The target is a sugar epimerase, or possibly one domain of it.

Target sequence: MAHLISGDMIVDERGTVKFVNDFDFKNVKRFYQVENHARGYIRAWHGHKTEDKYVYVVSGSALVGVVDLKTEEIQKFILSAKKPRVLWVPANSANGFMSLEENTKVIFFSSHTLEESKKDDLRFPYDKWNIWNIDYY

Starting minibinder sequence: GKEEVKELKKQLKNAVKAIKKEGFQELKENKGLAKAIIKFLDNNEFDSPLDALKEFEAFLEKEDAEDLFPLIKFILYKNGREKLVDEYDSQ

Computed backbone of the complex, before any changes:
Amino acid sequence: MAHLISGDMIVDERGTVKFVNDFDFKNVKRFYQVENHARGYIRAWHGHKTEDKYVYVVSGSALVGVVDLKTEEIQKFILSAKKPRVLWVPANSANGFMSLEENTKVIFFSSHTLEESKKDDLRFPYDKWNIWNIDYY
Amino acid sequence: GKEEVKELKKQLKNAVKAIKKEGFQELKENKGLAKAIIKFLDNNEFDSPLDALKEFEAFLEKEDAEDLFPLIKFILYKNGREKLVDEYDSQ
């Protein structure tokens, strides 16, 4: 099951320091940053049988979905720069996100090199697990 | 009136507590949240919807739920309050 690793922040006269001290990089081989053109844009579903991912929102906010590929159980998370946290996405999951604000920037850390990741890349349509219509109340 | 705002704040506080306890996954099943937020914003106890939105943001910060504010703005954006959200974002 995916879960959050909590962080914190300190504000002083010069600005802000954000940190997630319980996130350690031992399982991380690579990272990349994503920014969608506007709020409401979706990138989903990216599945991996052996690759772990860790998700951190640098600015803005995102709705992040994680689907267990064995059970198809769906988890949803709000990741926001207002509350520093790292989401661990375990192997054998599909993940995706939707930007909730303009200028949302998301970093993905990965347990795999690019070459390893290319061999473990499962893609599904964004609406296979359609969690993205949150204007419904 | 004042009693309606007090009741809406109580309703919203309970919704925030449920989300914090059960996680965001329960938001889909909190069918009244967007409606309660809109009722709060449109209440005539506030000088403007923008002032109401700012008070709602302060409420979320007090409840240690400030990370929900962008989601709330997104919901408002999708439910016909684009100008309000743009106004908030431009200040």

All structures here are generated by a model, and all effects on binding are predicted from them rather than measured.

## Trial 1: positions 22, 64 and 68

The binder receives three mutations: glutamate 22 to glutamine, aspartate 64 to glycine and leucine 68 to tyrosine. Of the original residues only Asp64, in a loop, holds steadily to the target, through a salt bridge and a backbone hydrogen bond to Lys83.

Predicted affinity rises sharply, and this variant becomes the baseline. The binder shifts its pose, and Gly64 gives up the link to Lys83. Gln22 makes a backbone hydrogen bond to the target's Lys76 and rests against Ile134, while Tyr68 reaches Ile78. Binder residues Gln11 and Asn14 also engage the target's Tyr136. The broader interface probably explains the gain, though no single mutation can be credited.

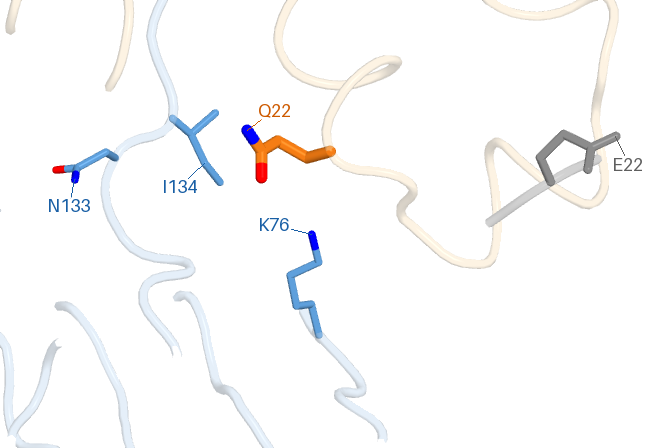
Glutamate 22 to glutamine near Lys76, Asn133 and Ile134, with the old binder laid onto the new pose, the old side chain gray, the new one orange and target residues blue. The close-ups each come from a single predicted structure, whose polar contacts are dashed; the text goes by what most predictions agree on, which may be fewer bonds.

## Trial 2: positions 62, 63 and 77

Lysine 62 changes to glutamate, glutamate 63 to asparagine and tyrosine 77 to arginine. The first two have no lasting target contact; Tyr77, on helix 5, lies against the target's Arg39.

The combination is predicted to be neutral, and the baseline stands. Arg77 still lies against Arg39 despite their shared positive charge. Arginines can stack their flat ends together, which may offset the repulsion.

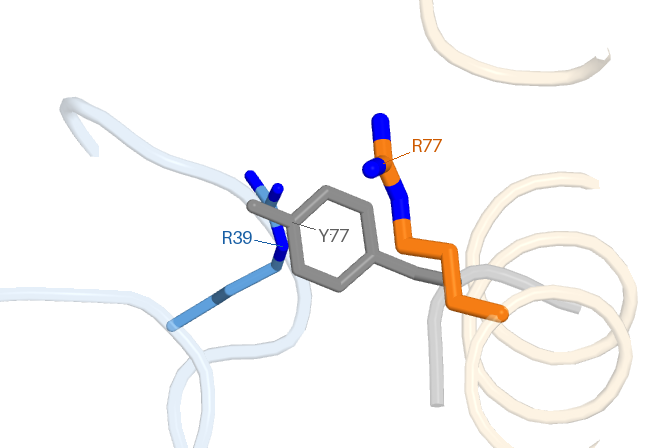
Tyrosine 77 to arginine beside the target's Arg39.

## Trial 3: positions 20, 50 and 77

Tyrosine 77 to arginine now accompanies lysine 20 to glutamine and leucine 50 to glutamate. Only Tyr77 has a steady partner on the target, Arg39.

Predicted binding is essentially unchanged, and the mutations are not kept. Arg77 again meets Arg39. As in trial 2, the salt bridges from the binder's Glu66 and Asp67 to the target's Lys83 disappear, suggesting that they are dispensable.

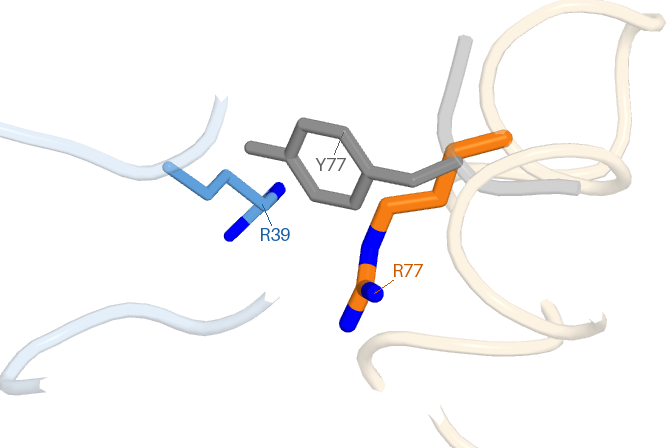
Tyrosine 77 to arginine, with the target's Arg39.

## Trial 4: positions 68, 71 and 77

Helix 5 takes tyrosine 68 to phenylalanine, leucine 71 to glutamine and tyrosine 77 to leucine. On the target, Tyr68 touches Ile78, Tyr77 touches Arg39, and Leu71 sits among Ile78, Leu100 and Ile134.

The variant is far less likely to bind, by the model, which cannot place it with confidence. A polar amide amid three hydrophobic side chains makes Gln71 a plausible cause, but the other mutations may contribute.

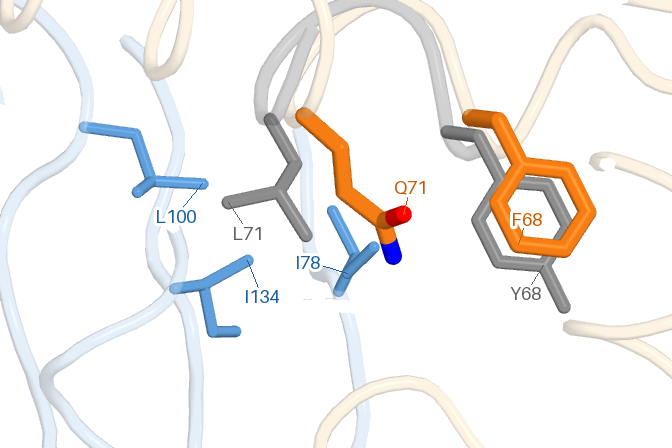
Leucine 71 to glutamine and tyrosine 68 to phenylalanine, laid onto the earlier pose near the target's Ile78, Leu100 and Ile134.

## Trial 5: positions 22, 57 and 76

Glutamine 22 reverts to glutamate, alongside glutamate 57 to aspartate and leucine 76 to lysine. Gln22 contacts the target's Lys76 and Ile134, Glu57 pairs with its Lys82, and Leu76 grazes its Tyr136.

This set is predicted to diminish binding. Yet Glu22 keeps its contacts and adds a salt bridge to the target's Lys76, and the other two positions retain their partners. These contacts do not explain the decline; an extra charge pair is evidently no guarantee of a predicted gain.

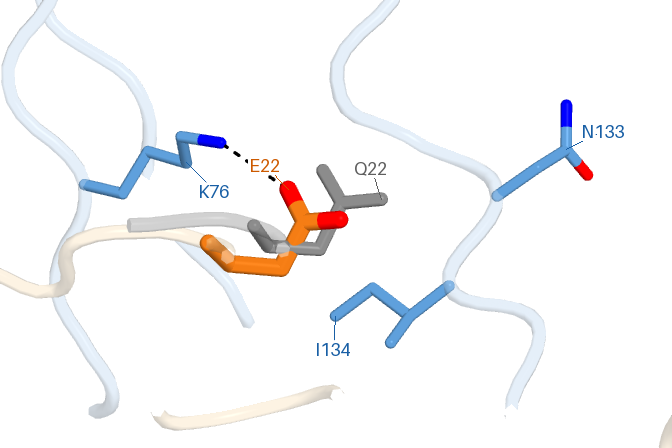
Glutamine 22 to glutamate near the target's Lys76, Asn133 and Ile134.

## Trial 6: positions 79, 86 and 88

The mutations are asparagine 79 to methionine, aspartate 86 to tryptophan and tyrosine 88 to glutamate. Asn79 hydrogen-bonds to the target's Asp135 and leans on Tyr136, Asp86 forms a salt bridge with Arg39, and Tyr88 brushes Lys82.

Predicted affinity falls steeply. Met79 still touches Tyr136 and Trp86 touches Arg39, but both polar links are gone, and Glu88 finds no partner. Nonpolar bulk seems a poor substitute beside these charged target residues.

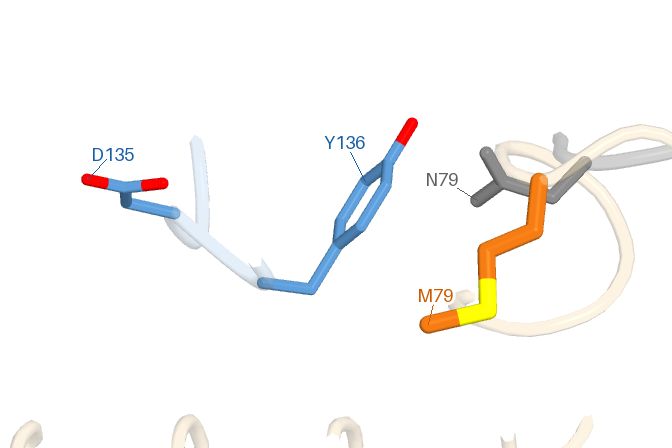
Asparagine 79 to methionine beside the target's Asp135 and Tyr136.

## Trial 7: positions 24, 74 and 89

Phenylalanine 24 becomes leucine, phenylalanine 74 becomes tyrosine and aspartate 89 becomes threonine. Phe24, in a loop, covers the target's Leu63, Lys76, Ile78 and Ile134. Phe74 nestles against its Arg39, Gly40, Met98 and Leu100, and Asp89 lies near the like-charged Glu101.

The variant is predicted to bind much worse, even though Thr89 removes that repulsion. The smaller Leu24 loses Leu63 and Ile134. Tyr74 keeps its neighbours but brings a hydroxyl into a largely nonpolar site. Either change could be costly.

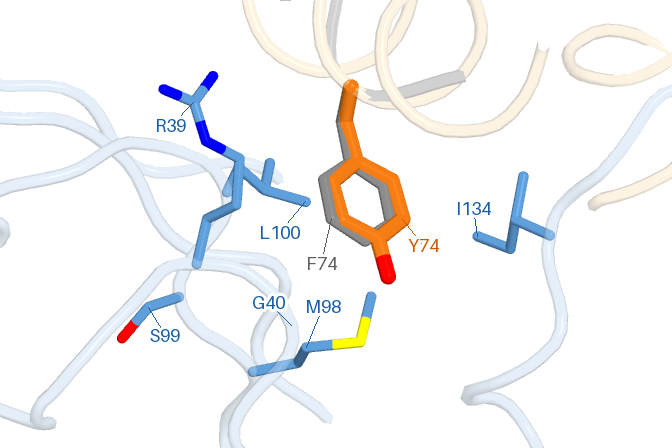
Phenylalanine 74 to tyrosine among the target's Arg39, Gly40, Met98 and Leu100.

## Trial 8: positions 66, 74 and 88

This trial combines glutamate 66 to aspartate, phenylalanine 74 to lysine and tyrosine 88 to isoleucine. Glu66 pairs with the target's Lys83, Phe74 occupies the site between Arg39 and Leu100, and Tyr88 only skims Lys82.

The mutations are predicted to be strongly deleterious, and no reliable pose emerges. Lys74 is the leading suspect, since it would put a positive charge against hydrophobic residues and next to Arg39.

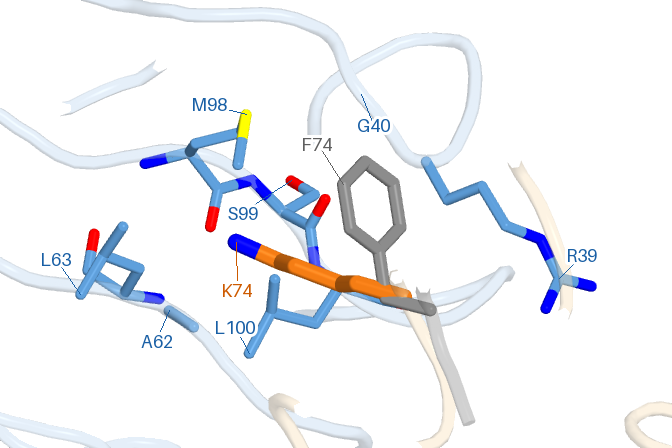
Phenylalanine 74 to lysine, laid onto the earlier pose near the target's Arg39, Gly40, Met98 and Leu100.

## Trial 9: positions 34, 50 and 85

Alanine 34 changes to glycine, leucine 50 to phenylalanine and valine 85 to isoleucine. Val85, on helix 6, just reaches the target's Arg39; the others make no steady contact.

The model predicts about the same binding, so the baseline is retained. Ile85 remains at the fringe of Arg39, and the other two stay off the interface, which probably explains the tolerance.

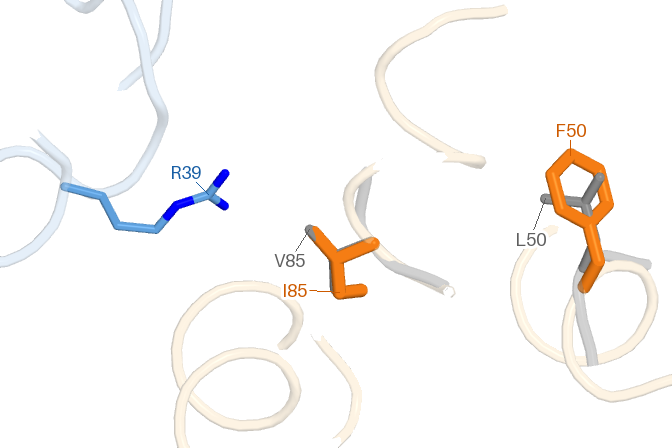
Valine 85 to isoleucine and leucine 50 to phenylalanine, with the target's Arg39.

## Trial 10: positions 24, 70 and 78

The binder takes phenylalanine 24 to isoleucine, proline 70 to tyrosine and lysine 78 to aspartate. Phe24 covers the target's patch around Leu63, and Pro70 touches its Ser61 and Ile78. The binder's Lys78 bonds to the backbone of target Ile134 and pairs with Asp135.

A large loss of binding is predicted. Like leucine before it, Ile24 misses Leu63 and Ile134. Tyr70 leaves Ile78 for the more polar Ser80, Lys82 and Glu101. Asp78 loses both links, as expected of an acid facing Asp135. All three may contribute.

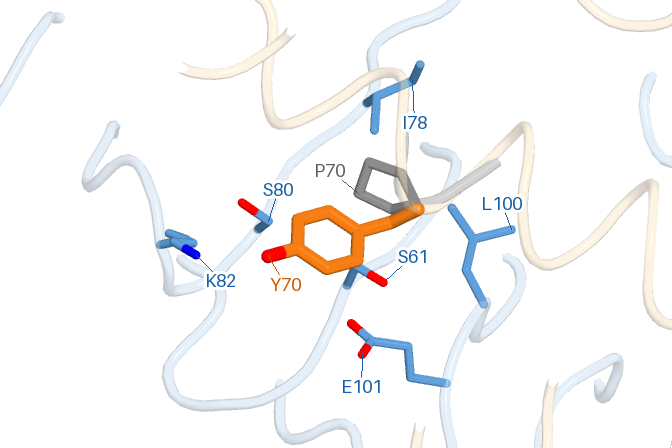
Proline 70 to tyrosine among the target's Ser61, Ile78, Ser80, Lys82 and Glu101.

## Trial 11: positions 24, 70 and 85

Here the mutations are phenylalanine 24 to tryptophan, proline 70 to leucine and valine 85 to serine. Phe24 and Pro70 both rest on the target's Ile78, among other residues, while Val85 grazes Arg39.

By the model, this variant is less likely to bind. Trp24 keeps Leu63, Lys76 and Ile78 but loses Ile134, and Leu70 loses Ser61. Elsewhere, the binder's Leu71 parts from target Leu100. The larger side chains may disturb the seating of helix 5.

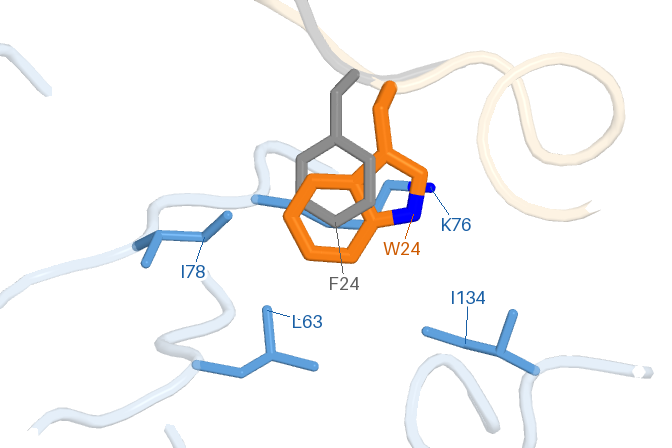
Phenylalanine 24 to tryptophan beside the target's Leu63, Lys76, Ile78 and Ile134.

## Trial 12: positions 18, 70 and 74

Alanine 18 becomes glycine, proline 70 becomes arginine and phenylalanine 74 becomes isoleucine. Ala18 touches the target's Asp135, Pro70 its Ser61 and Ile78, and Phe74 the site around Met98.

Predicted binding drops heavily, and the placement of the binder becomes uncertain. Possibly the branched Ile74 cannot stand in for a flat ring, Arg70 is too long for its site, or Gly18 loosens helix 1.

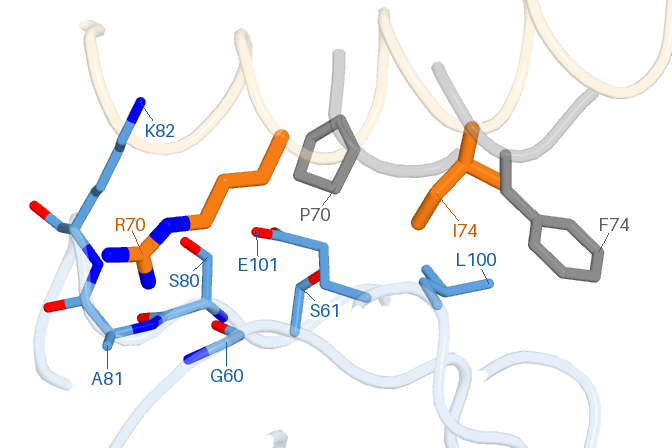
Phenylalanine 74 to isoleucine and proline 70 to arginine, laid onto the earlier pose near the target's Ser61, Lys82, Leu100 and Glu101.

## Trial 13: positions 70, 74 and 79

Proline 70 to tryptophan joins phenylalanine 74 to methionine and asparagine 79 to isoleucine. Pro70 and Phe74 seat helix 5 against the target's Ser61, Ile78, Met98 and Leu100, and Asn79 bonds to its Asp135.

The set is predicted to diminish binding greatly. The pose shifts: Trp70 lands on Leu100 and Glu101, Met74 leaves its site and only brushes Ile134 and Tyr136, and Ile79 loses contact. Hydrophobicity alone appears insufficient without the matching shape.

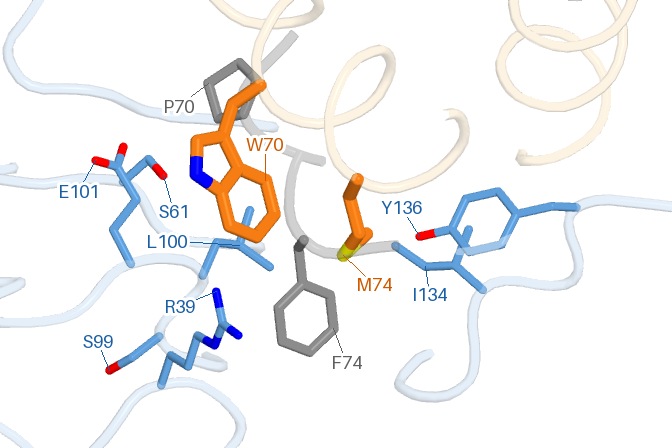
Proline 70 to tryptophan and phenylalanine 74 to methionine near the target's Leu100, Glu101, Ile134 and Tyr136.

## Trial 14: positions 11, 68 and 77

The mutations are glutamine 11 to phenylalanine, tyrosine 68 to valine and tyrosine 77 to tryptophan. Gln11 rests on the target's Tyr136 and makes a backbone hydrogen bond with it; Tyr68 touches Ile78, and Tyr77 touches Arg39.

Predicted affinity falls. Trp77 preserves its contact, but Phe11 loses the hydrogen bond and the short Val68 scarcely reaches Ile78. Those two losses offer a likely explanation.

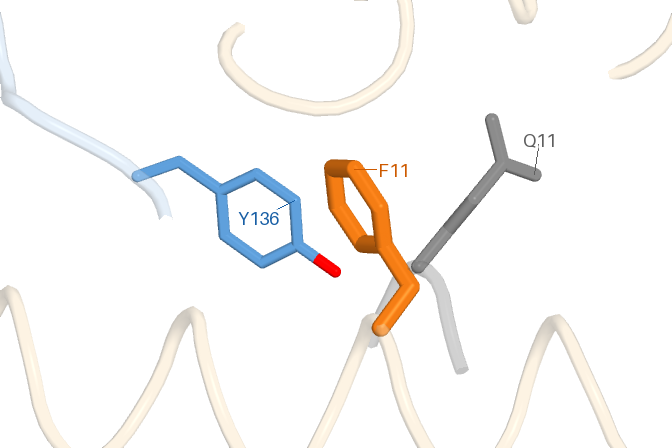
Glutamine 11 to phenylalanine beside the target's Tyr136.

## Trial 15: positions 18, 76 and 89

Alanine 18 changes to valine, leucine 76 to glutamine and aspartate 89 to serine. Ala18 lies against the target's Asp135, Leu76 grazes its Tyr136, and Asp89 is near its Glu101.

The variant is predicted to bind far worse. Val18 adds contact with Tyr136 and Ser89 removes a like-charge approach, so the local contacts give little explanation. Valine may crowd the target loop, or losing Leu76 may unsettle the binder's own packing.

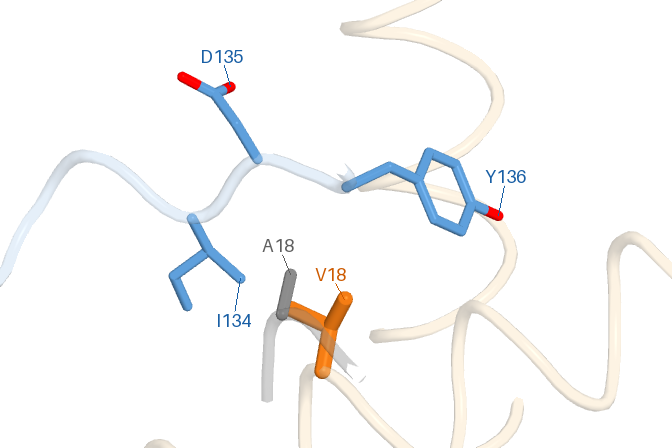
Alanine 18 to valine near the target's Ile134, Asp135 and Tyr136.

## Trial 16: positions 19, 77 and 85

This trial brings together isoleucine 19 to alanine, tyrosine 77 to arginine and valine 85 to isoleucine. Ile19 brushes the target's Ile134, while Tyr77 rests on Arg39 and Val85 skims it.

The combination is predicted to boost binding and becomes the new baseline. Arg77 stays against Arg39, whereas Ala19 and Ile85 make no steady contact. Elsewhere, the binder's Phe24 gains target Phe77, and its Gln25 forms a backbone-to-backbone hydrogen bond with Lys76. Both contacts also arise in poorer variants, so they do not explain the gain. Because Arg77 and Ile85 each appeared in neutral trials, Ala19 may help the binder settle, but its effect is not isolated.

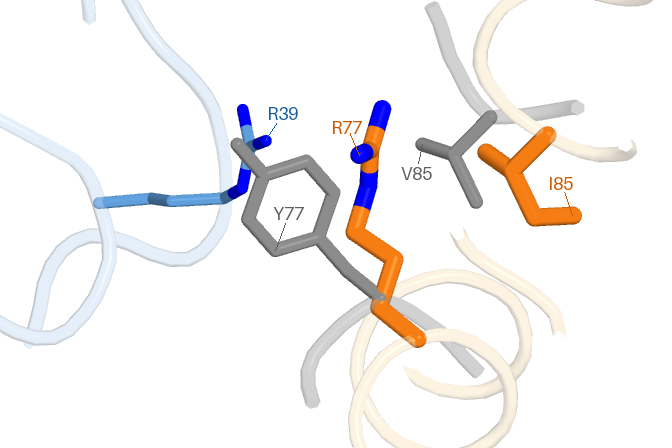
Tyrosine 77 to arginine and valine 85 to isoleucine near the target's Arg39.

## Trial 17: positions 25, 26 and 68

The baseline receives glutamine 25 to tryptophan, glutamate 26 to tyrosine and tyrosine 68 to isoleucine. On helix 2, Gln25 bonds to the backbone of target Lys76 and touches Phe77, while Glu26 touches Leu4 and pairs with Arg85. Tyr68 rests on Ile78.

The outcome is predicted to be highly deleterious. Trp25 loses contact, Tyr26 trades its salt bridge for packing on Lys76 and Phe77, and Ile68 hardly reaches Ile78. The aromatic pair probably disrupts the polar links along this target strand, and the shorter residue 68 may add to the cost.

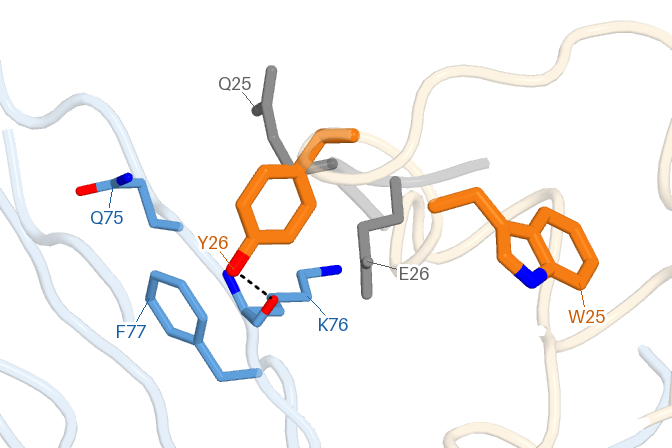
Glutamate 26 to tyrosine and glutamine 25 to tryptophan near the target's Gln75, Lys76 and Phe77, with the old binder laid onto the new pose.

## Trial 18: positions 64, 66 and 77

Glycine 64 becomes asparagine, glutamate 66 becomes arginine and arginine 77 becomes leucine. In this baseline, Gly64 makes a backbone hydrogen bond to the target's Lys83, Glu66 lies against Lys82 and Lys83, and Arg77 meets Arg39.

Predicted affinity falls markedly. Leu77 keeps its contact, but Asn64 loses the hydrogen bond and Arg66 brings positive charge close to Lys82. Repulsion from this basic loop is a likely contributor.

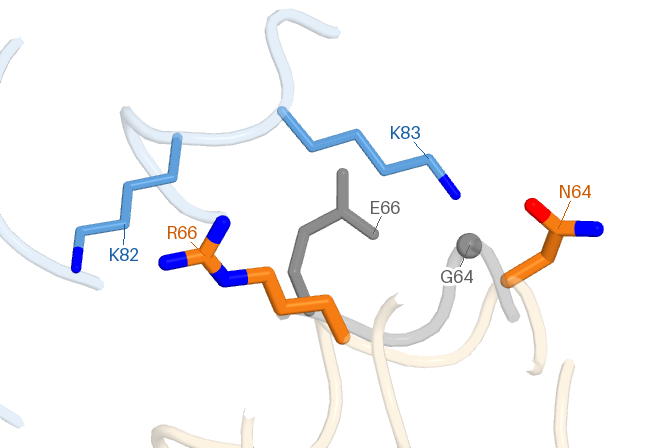
Glutamate 66 to arginine and glycine 64 to asparagine beside the target's Lys82 and Lys83.

## The resulting design

The best design overall is that of trial 16, which is predicted to bind far better than the starting binder and has a confidently modelled interface. It carries Gln22, Gly64 and Tyr68 from trial 1, together with Ala19, Arg77 and Ile85.

Final sequence: GKEEVKELKKQLKNAVKAAKKQGFQELKENKGLAKAIIKFLDNNEFDSPLDALKEFEAFLEKEGAEDYFPLIKFILRKNGREKLIDEYDSQ

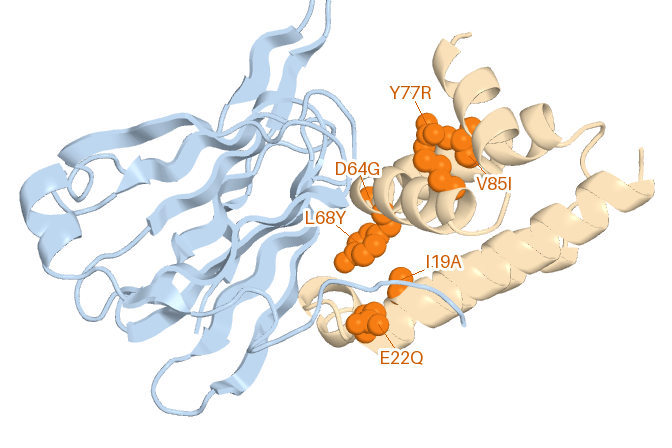
The final complex, with the target pale blue, the binder pale orange and side chains that differ from the start as orange spheres.

Since mutations always come in groups, preferences at single positions remain inferences. The predictions favor a closely fitted hydrophobic centre on the binder: Phe24 over the target's Leu63 and Ile78, Leu71 against Ile78 and Leu100, and Phe74 beside Met98 and Leu100. They also favor a compact Pro70 and a residue at 68 long enough to reach Ile78, such as tyrosine. Every variant replacing Phe24, Pro70, Leu71 or Phe74 is predicted to bind worse.

Around that centre, the predictions favor polar partners. The binder's Gln22 and Gln25 bond to the target's Lys76, while Gln11, Lys78 and Asn79 bond to the loop from Asn133 to Tyr136, with a small Ala18 alongside. Acidic binder residues at 26, 57, 66 and 67 face the target's Lys82, Lys83 and Arg85, and Gly64 bonds to Lys83. Position 77 accepts tyrosine or arginine against target Arg39. The changes to avoid, by these predictions, are polar or charged groups in the hydrophobic centre, nonpolar bulk in place of hydrogen bonds, and positive charge facing the target's Lys82 and Lys83.